# Designing a minibinder for a putative Pasteurellaceae endonuclease

The target, a putative endonuclease from Pasteurellaceae or possibly one domain of it: MKYLTELGLPLIKPHFAQNIELGNTDLIAAKPWSVYLLHCSNQAFYCGISNQPEQRFKAHLAGKGAKFTRMHPPLEMRLVYQALSRAEASRLEAKIKRLSAAQKRSLWCKLAEYLSG

The starting binder, 74 residues long: QFYDEEVAQFMNDEDDFAERTGNVIAVGLESKNKKARRLARRLKRTFKRWKKTKSKRLMRRMMRLSFRILELIP

Backbone model:
Amino acid sequence: MKYLTELGLPLIKPHFAQNIELGNTDLIAAKPWSVYLLHCSNQAFYCGISNQPEQRFKAHLAGKGAKFTRMHPPLEMRLVYQALSRAEASRLEAKIKRLSAAQKRSLWCKLAEYLSG
Amino acid sequence: QFYDEEVAQFMNDEDDFAERTGNVIAVGLESKNKKARRLARRLKRTFKRWKKTKSKRLMRRMMRLSFRILELIP
């Protein structure tokens, strides 16, 4: 994950816990916040946070997000971080929004595919 | 100035600014840090005024409050 530190972004351990009540080993995000990037129709990137990123992506697709994504509909969402507190996600959103377009593109290219419109 | 450029970006996307501010208010109000809670209550009051006036001066104040709140929380 060295690409994060090259952009001045921290390495943060996700906050998962096992689901002990059901007697299984499934992991549940103890803190549910994600930081995401959207690749938009104008080839720019929009950064946001959500505790339900799939629902947030659908909202962006439906034009119920920010002005930026209403004007430039999203094509794809990828997660930069997941399983964070709301505070951690908020600080990271602020840092990512200050990245240049070239830096956001470099970050995007390293992220795993997640959701497509 | 540094904040003037950021304010201009937020003036172009008030929905994005409002969502980000709402997240910071929630984080601050839920904090164990007394100063963060006090600043979050001030930010919440300022946010209500900003929604009515859309004042650039209030937006700058809200950005400063948001930054201070996030610095106080682990």
């Amino acid at each position: 994950m060295k690409y994060l530190t090259e952009l001045g972004l921290p390495l943060i351990k996700p906050h998962f816990a096992q689901n002990i009540e059901l007697g299984n080993t499934d992991l549940i995000a103890a803190k549910p916040w994600s930081v995401y990037l959207l690749h938009c129709s104008n080839q720019a990137f929009y950064c946001g946070i959500s505790n339900q990123p799939e629902q947030r992506f659908k909202a962006h697709l439906a034009g119920k997000g920010a002005k930026f994504t209403r004007m430039h509909p999203p094509l794809e969402m990828r997660l930069v971080y997941q399983a964070l507190s709301r505070a951690e996600a908020s600080r990271l959103e602020a840092k990512i929004k200050r990245l240049s377009a070239a830096q956001k593109r470099s970050l995007w290219c390293k992220l795993a595919e997640y959701l497509s419109g | 100035q540094f904040y003037d450029e950021e304010v201009a970006q937020f003036m172009n996307d008030e929905d994005d600014f409002a969502e980000r501010t709402g997240n910071v208010i929630a984080v601050g109000l839920e904090s164990k840090n007394k100063k963060a809670r006090r600043l979050a209550r001030r930010l919440k009051r300022t946010f209500k005024r900003w929604k009515k006036t859309k004042s650039k001066r209030l937006m700058r104040r809200m950005m400063r409050l948001s930054f201070r709140i996030l610095e106080l929380i682990p």

The site is largely helical and rich in positive charge. It includes the target's R56, K67, R70 and the stretch from R86 to K97, along with Y46 and I49 on strands. The binder meets it mainly through its second helix, with further contacts from a loop and its C-terminal end.

All structures and outcomes here are computed, and none is measured. Each variant is made from the working design, the best so far, and compared with it.

## N23I and V27I

The binder's N23 rests on target I49 and hydrogen-bonds to R86, while its V27 lies against target R86 and A87. Are N23I and V27I together predicted to harm or help the complex?

They harm it greatly, leaving no reliable binding arrangement. Isoleucine cannot make asparagine's side-chain hydrogen bond and may crowd position 27, but either change could be responsible.

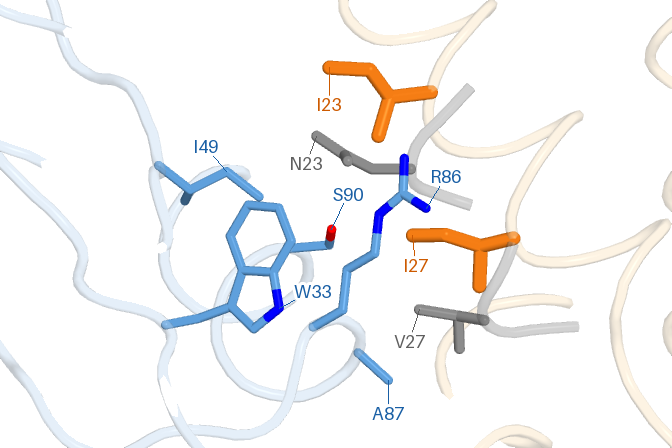
N23I and V27I near target I49, R86 and A87, with old side chains gray, new ones orange and target residues blue. These views use one predicted model apiece and draw its polar contacts as dashes; the text counts only contacts that most of the models share.

## V27I, I73L and P74A

Binder V27 touches target R86 and A87, and the backbones of binder I73 and P74 hydrogen-bond to target R91. Do V27I, I73L and P74A make predicted binding better or worse?

Much worse, and the model cannot place the binder with confidence. Losing proline may loosen the tail, though V27I, common to both variants so far, is also a suspect.

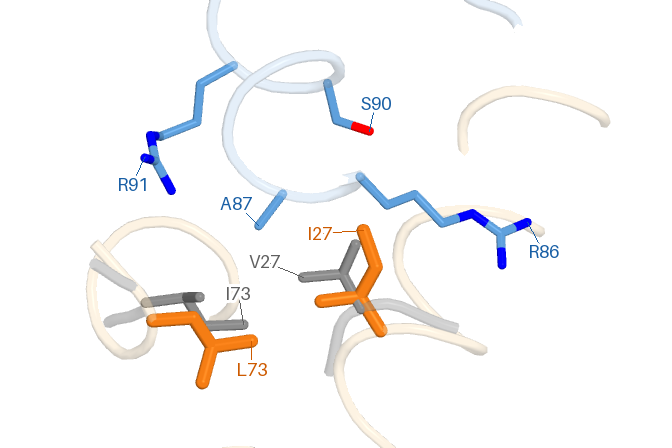
V27I and I73L beside target R86, A87 and R91.

## F2Q, V27D and I73Q

Binder F2 has no lasting target contact, V27 sits on target R86 and A87, and I73 bonds to target R91 through its backbone. Do F2Q, V27D and I73Q leave predicted affinity intact?

No, it drops sharply, and no dependable complex emerges. All three replace hydrophobic side chains with polar ones, which could weaken the interface or the binder's own fold.

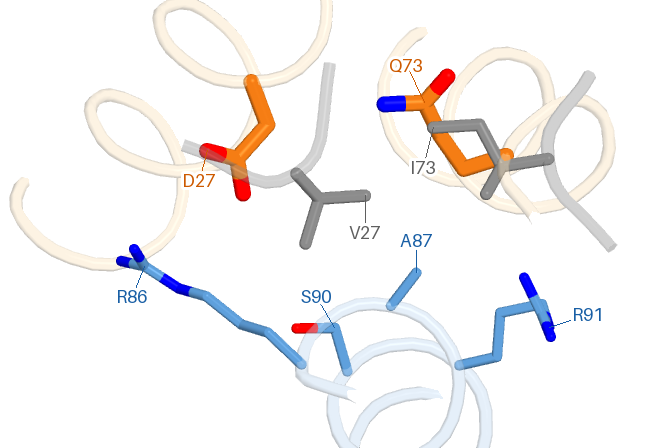
V27D and I73Q near target R86, A87 and R91.

## R20F

Binder R20 lies against target E93 and K97, its positive charge close to the lysine's. What is the expected effect of R20F on binding?

It is likely improved, and this variant becomes the working design. F20 settles on target A94. Binder Y3, F10 and F67 now reach target R98, K97 and A94 respectively, while D13 leaves target A66 and A26 leaves target R86. Relieving charge repulsion and covering a small nonpolar patch plausibly both help.

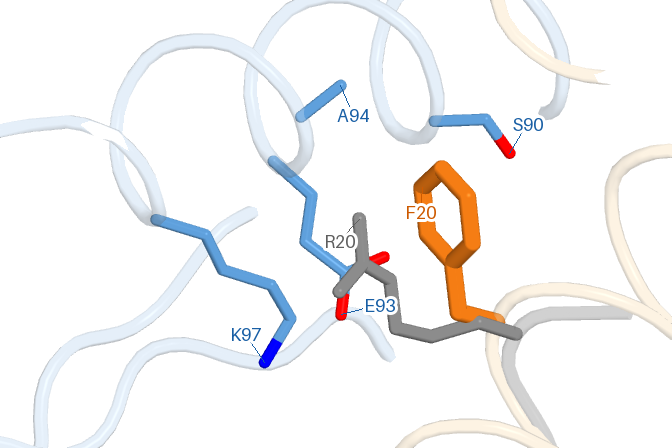
R20F among target S90, E93, A94 and K97.

## F20Y and N23D

Binder F20 covers target A94, and N23 contacts target I49 and R86. With F20Y and N23D, would the binder be predicted to lose its grip?

Yes, badly, with no trustworthy docking left. Aspartate might seem to suit R86, but it also brings a charge toward nonpolar I49. Tyrosine's hydroxyl may be hard to accommodate too, and the effects cannot be separated.

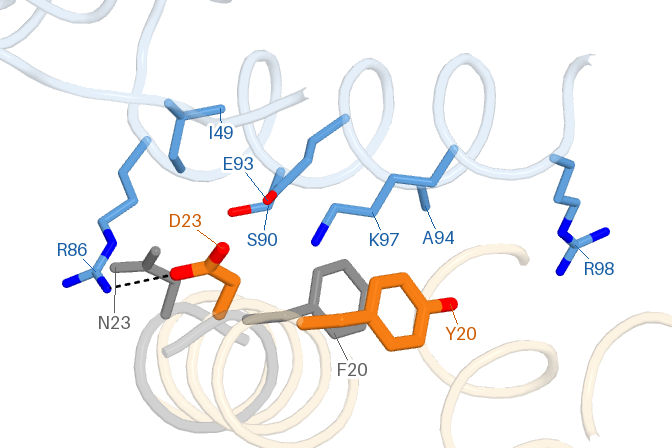
F20Y and N23D near target I49, R86 and A94.

## D16E

Binder D16 touches and hydrogen-bonds to target Y46 and forms a salt bridge with K97, close to negatively charged E93. Briefly, what does D16E do to predicted binding?

It impairs it severely. E16 keeps the Y46 hydrogen bond but trades K97 for target R56 and touches A66. The binder shifts, pulling its Y3 off target R98 and its N23 off target I49. Side-chain length appears to matter here even when charge is preserved.

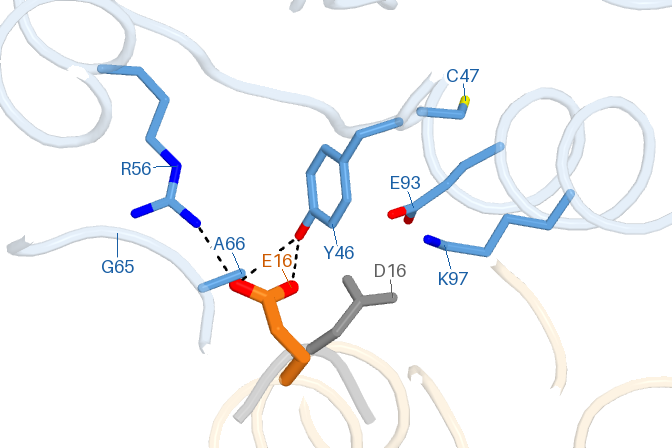
D16E with target Y46, R56, A66 and K97.

## N23Q

Binder N23 leans on target I49 and hydrogen-bonds to R86. Is N23Q harmful or helpful to the modelled complex?

Very harmful. Q23 touches both target residues, but the hydrogen bond is gone. One extra methylene probably carries the amide out of position.

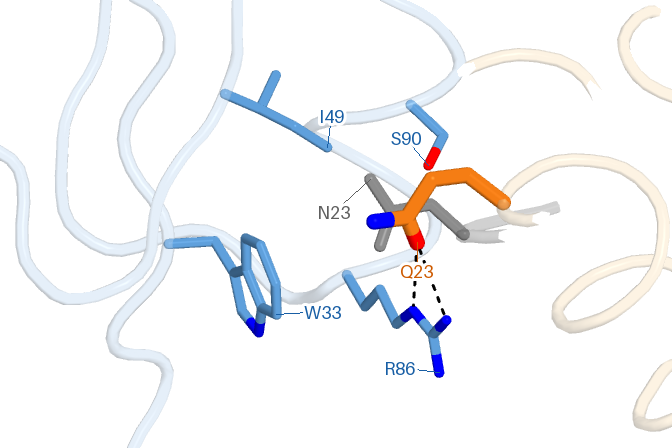
N23Q beside target I49 and R86.

## Y3E

Binder Y3, near the N-terminus, rests against target R98. Does Y3E leave predicted binding better or worse?

Worse. E3 finds no stable partner, and binder I73 loses touch with target A87. Despite its opposite charge, glutamate on this loop seems to offer the arginine less than an aromatic ring does.

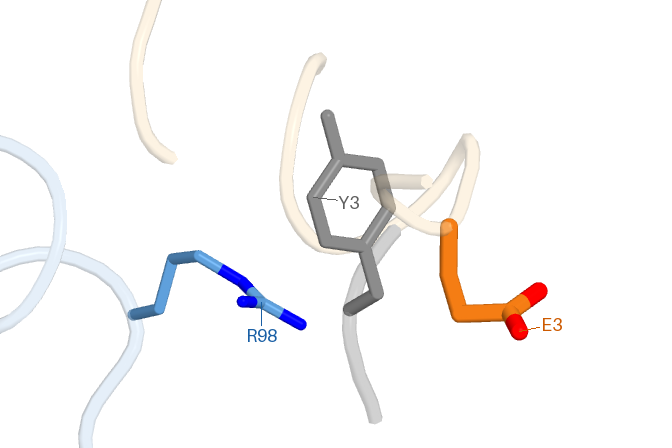
Y3E next to target R98.

## D13E and N23D

Binder D13 touches target K67 and hydrogen-bonds to the backbone of K67 and F68, while N23 contacts target I49 and R86. Does predicted affinity survive D13E with N23D?

No, it falls steeply, and the binder's placement becomes uncertain. Glutamate may overshoot the backbone groups that aspartate reaches, but N23D has already appeared in one poor variant and could suffice alone.

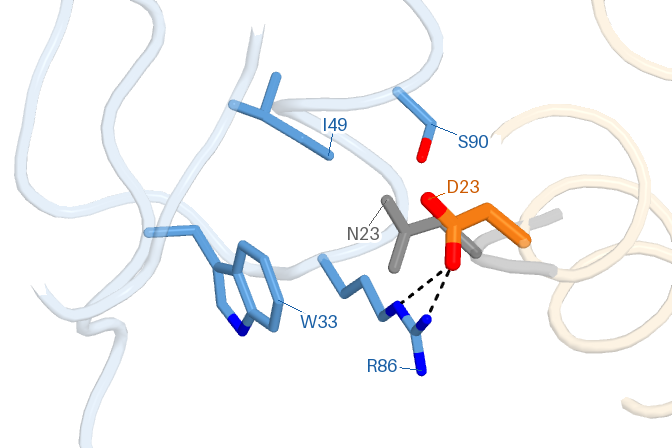
N23D near target I49, R86 and S90.

## F10M, F20R and I73V

Binder F10 lies on target K97 and F20 on target A94. Binder I73 touches target A87 and bonds through its backbone to R91. What binding outcome is expected from F10M, F20R and I73V?

Binding is likely improved, and all three pass into the working design. M10 has no regular contact, R20 returns to target E93 and K97, and V73 keeps isoleucine's contacts. Binder E6 gains a salt bridge to target R98, N12 a backbone hydrogen bond to target K67, and A26 a contact with target R86, while binder F67 leaves A94.

These gains may outweigh the restored repulsion, but the contacts do not show which change is responsible.

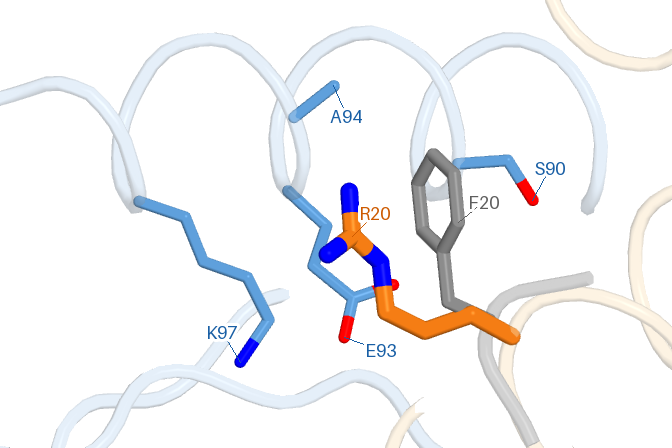
F20R among target S90, E93, A94 and K97.

## M10Y and R20F

Binder M10 makes no consistent contact, and R20 lies against target E93 and like-charged K97. Would M10Y with R20F loosen the predicted grip?

No, it tightens, making this the working design. Y10 hydrogen-bonds to target E93 and lies against E93, A94 and K97, while F20 now rests on target S90. Binder E6, Q9 and D15 gain contact with target A94, K97 and A66 respectively, and binder D16 is no longer close to E93. The binder's N12 bond to K67 and N23 contact with I49 disappear.

Tyrosine seems to suit this mixed surface by offering both a ring and a hydroxyl, though R20F may share the credit.

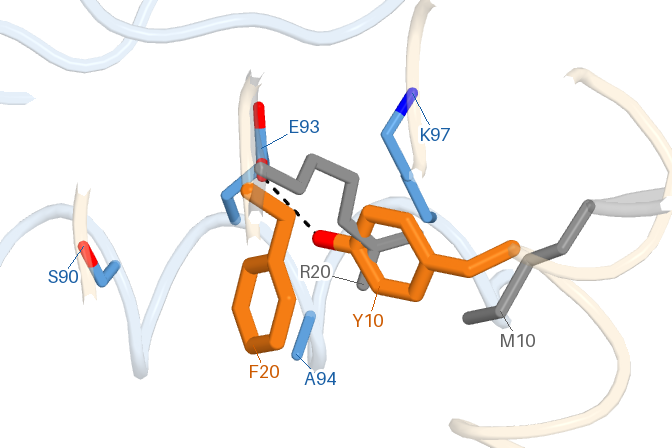
M10Y and R20F with target S90, E93, A94 and K97.

## V27E and L70E

Binder V27 touches target R86 and A87. Binder L70 lies across target A87, S90 and R91, with a backbone hydrogen bond to R91. In brief, how do V27E and L70E affect predicted binding?

They impair it drastically, and the model settles on no convincing complex. Even with arginines nearby, the surface around A87 probably favors nonpolar partners.

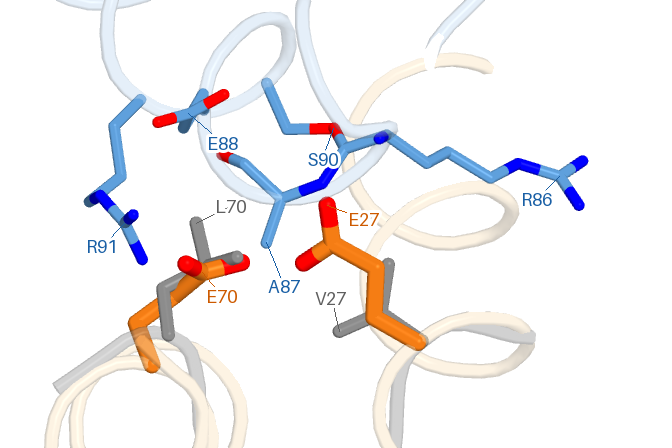
V27E and L70E near target R86, A87 and R91, with the variant overlaid on the earlier design's pose.

## F20Y, A26V and L70F

Binder F20 touches target S90, A26 touches target R86, and L70 spans target A87, S90 and R91. Are F20Y, A26V and L70F predicted to harm or help?

They do great harm. Y20 moves to target A94, V26 stays on R86, and F70 loses A87. Binder Y10 loses its bond to E93, and both it and E6 leave A94. Binder D13 gains target A66, but D16 again approaches E93. Added bulk may unseat the first helix, though no single change can be blamed.

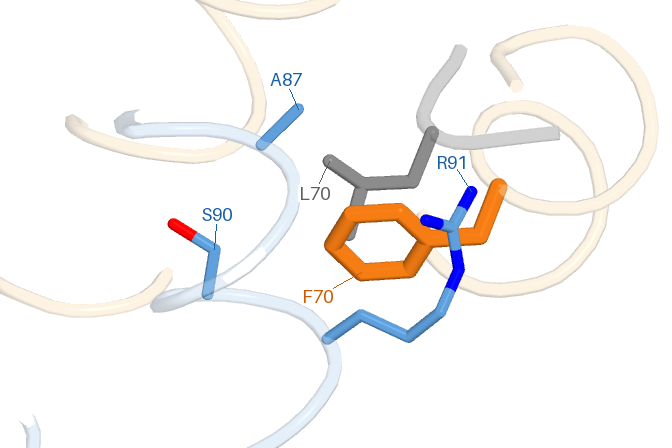
L70F against target A87, S90 and R91.

## D13K

Binder D13 hydrogen-bonds to the backbone of target F68. Is predicted binding better or worse with D13K?

Far worse. K13 makes no lasting contact, and binder E6, Q9 and Y10 lose their respective links to target A94, K97 and E93, in Y10's case the hydrogen bond. Lysine cannot accept a hydrogen bond as aspartate does, and nearby target K67 may repel it.

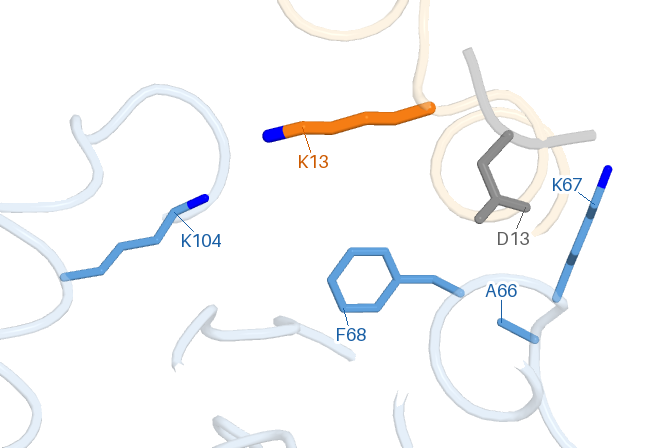
D13K near target A66, K67 and F68.

## D16Y, N23F and P74S

Binder D16 engages target Y46 and K97, N23 hydrogen-bonds to target R86, and P74's backbone bonds to target R91. Do D16Y, N23F and P74S preserve predicted affinity?

No, it drops heavily, with no credible bound arrangement. Large rings replace two short polar side chains and the tail loses its proline, any of which could contribute.

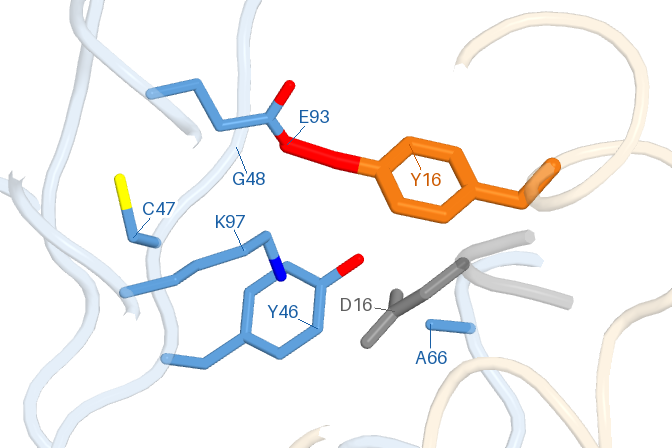
D16Y near target Y46, E93 and K97.

## A26F

Binder A26 sits against target R86. What outcome is expected for A26F?

Binding is likely much impaired. F26 still touches R86, and binder N23 now presses against it too, but binder Y10 loses its E93 hydrogen bond and A94 contact. The ring may tilt the binder, costing contacts some distance away.

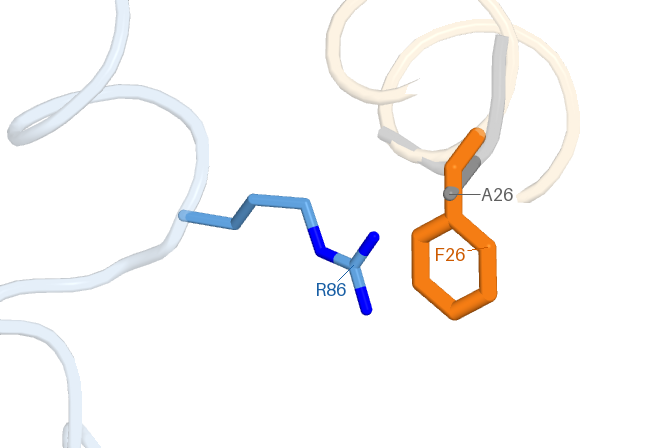
A26F beside target R86.

## The final design

The best design overall comes from the M10Y and R20F variant: QFYDEEVAQYMNDEDDFAEFTGNVIAVGLESKNKKARRLARRLKRTFKRWKKTKSKRLMRRMMRLSFRILELVP

It differs from the start by F10Y, R20F and I73V. Its predicted binding is far better, and its interface is modelled with confidence.

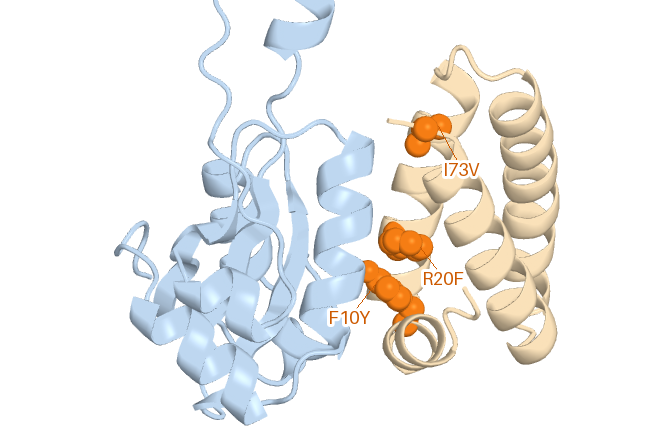
The final complex, with the target pale blue, the binder pale orange and side chains that differ from the start as orange spheres.

## What this target wants from a binder

The predictions favor short polar side chains at three binder positions: D13 for the target's F68 backbone, D16 for Y46 and K97, and N23 for R86. Binder E6, D15 and E19 add salt bridges to target R98, R70 and R56, though these positions go untested.

They also favor aromatic coverage of the target helix from S90 to K97, with tyrosine at binder position 10 and phenylalanine at 20. Around target R86 and A87, the preferred designs keep a small A26 and nonpolar V27 and L70. Binder V73 and P74 hold target R91 through their backbones.

The predictions argue against lengthening binder residues 16 or 23, reversing the charge at 13, or placing a large ring at 26. Acids at binder positions 3, 23, 27 and 70 also fare poorly, although only position 3 is tested alone. On this positively charged surface, negative charge appears useful only where the geometry suits it.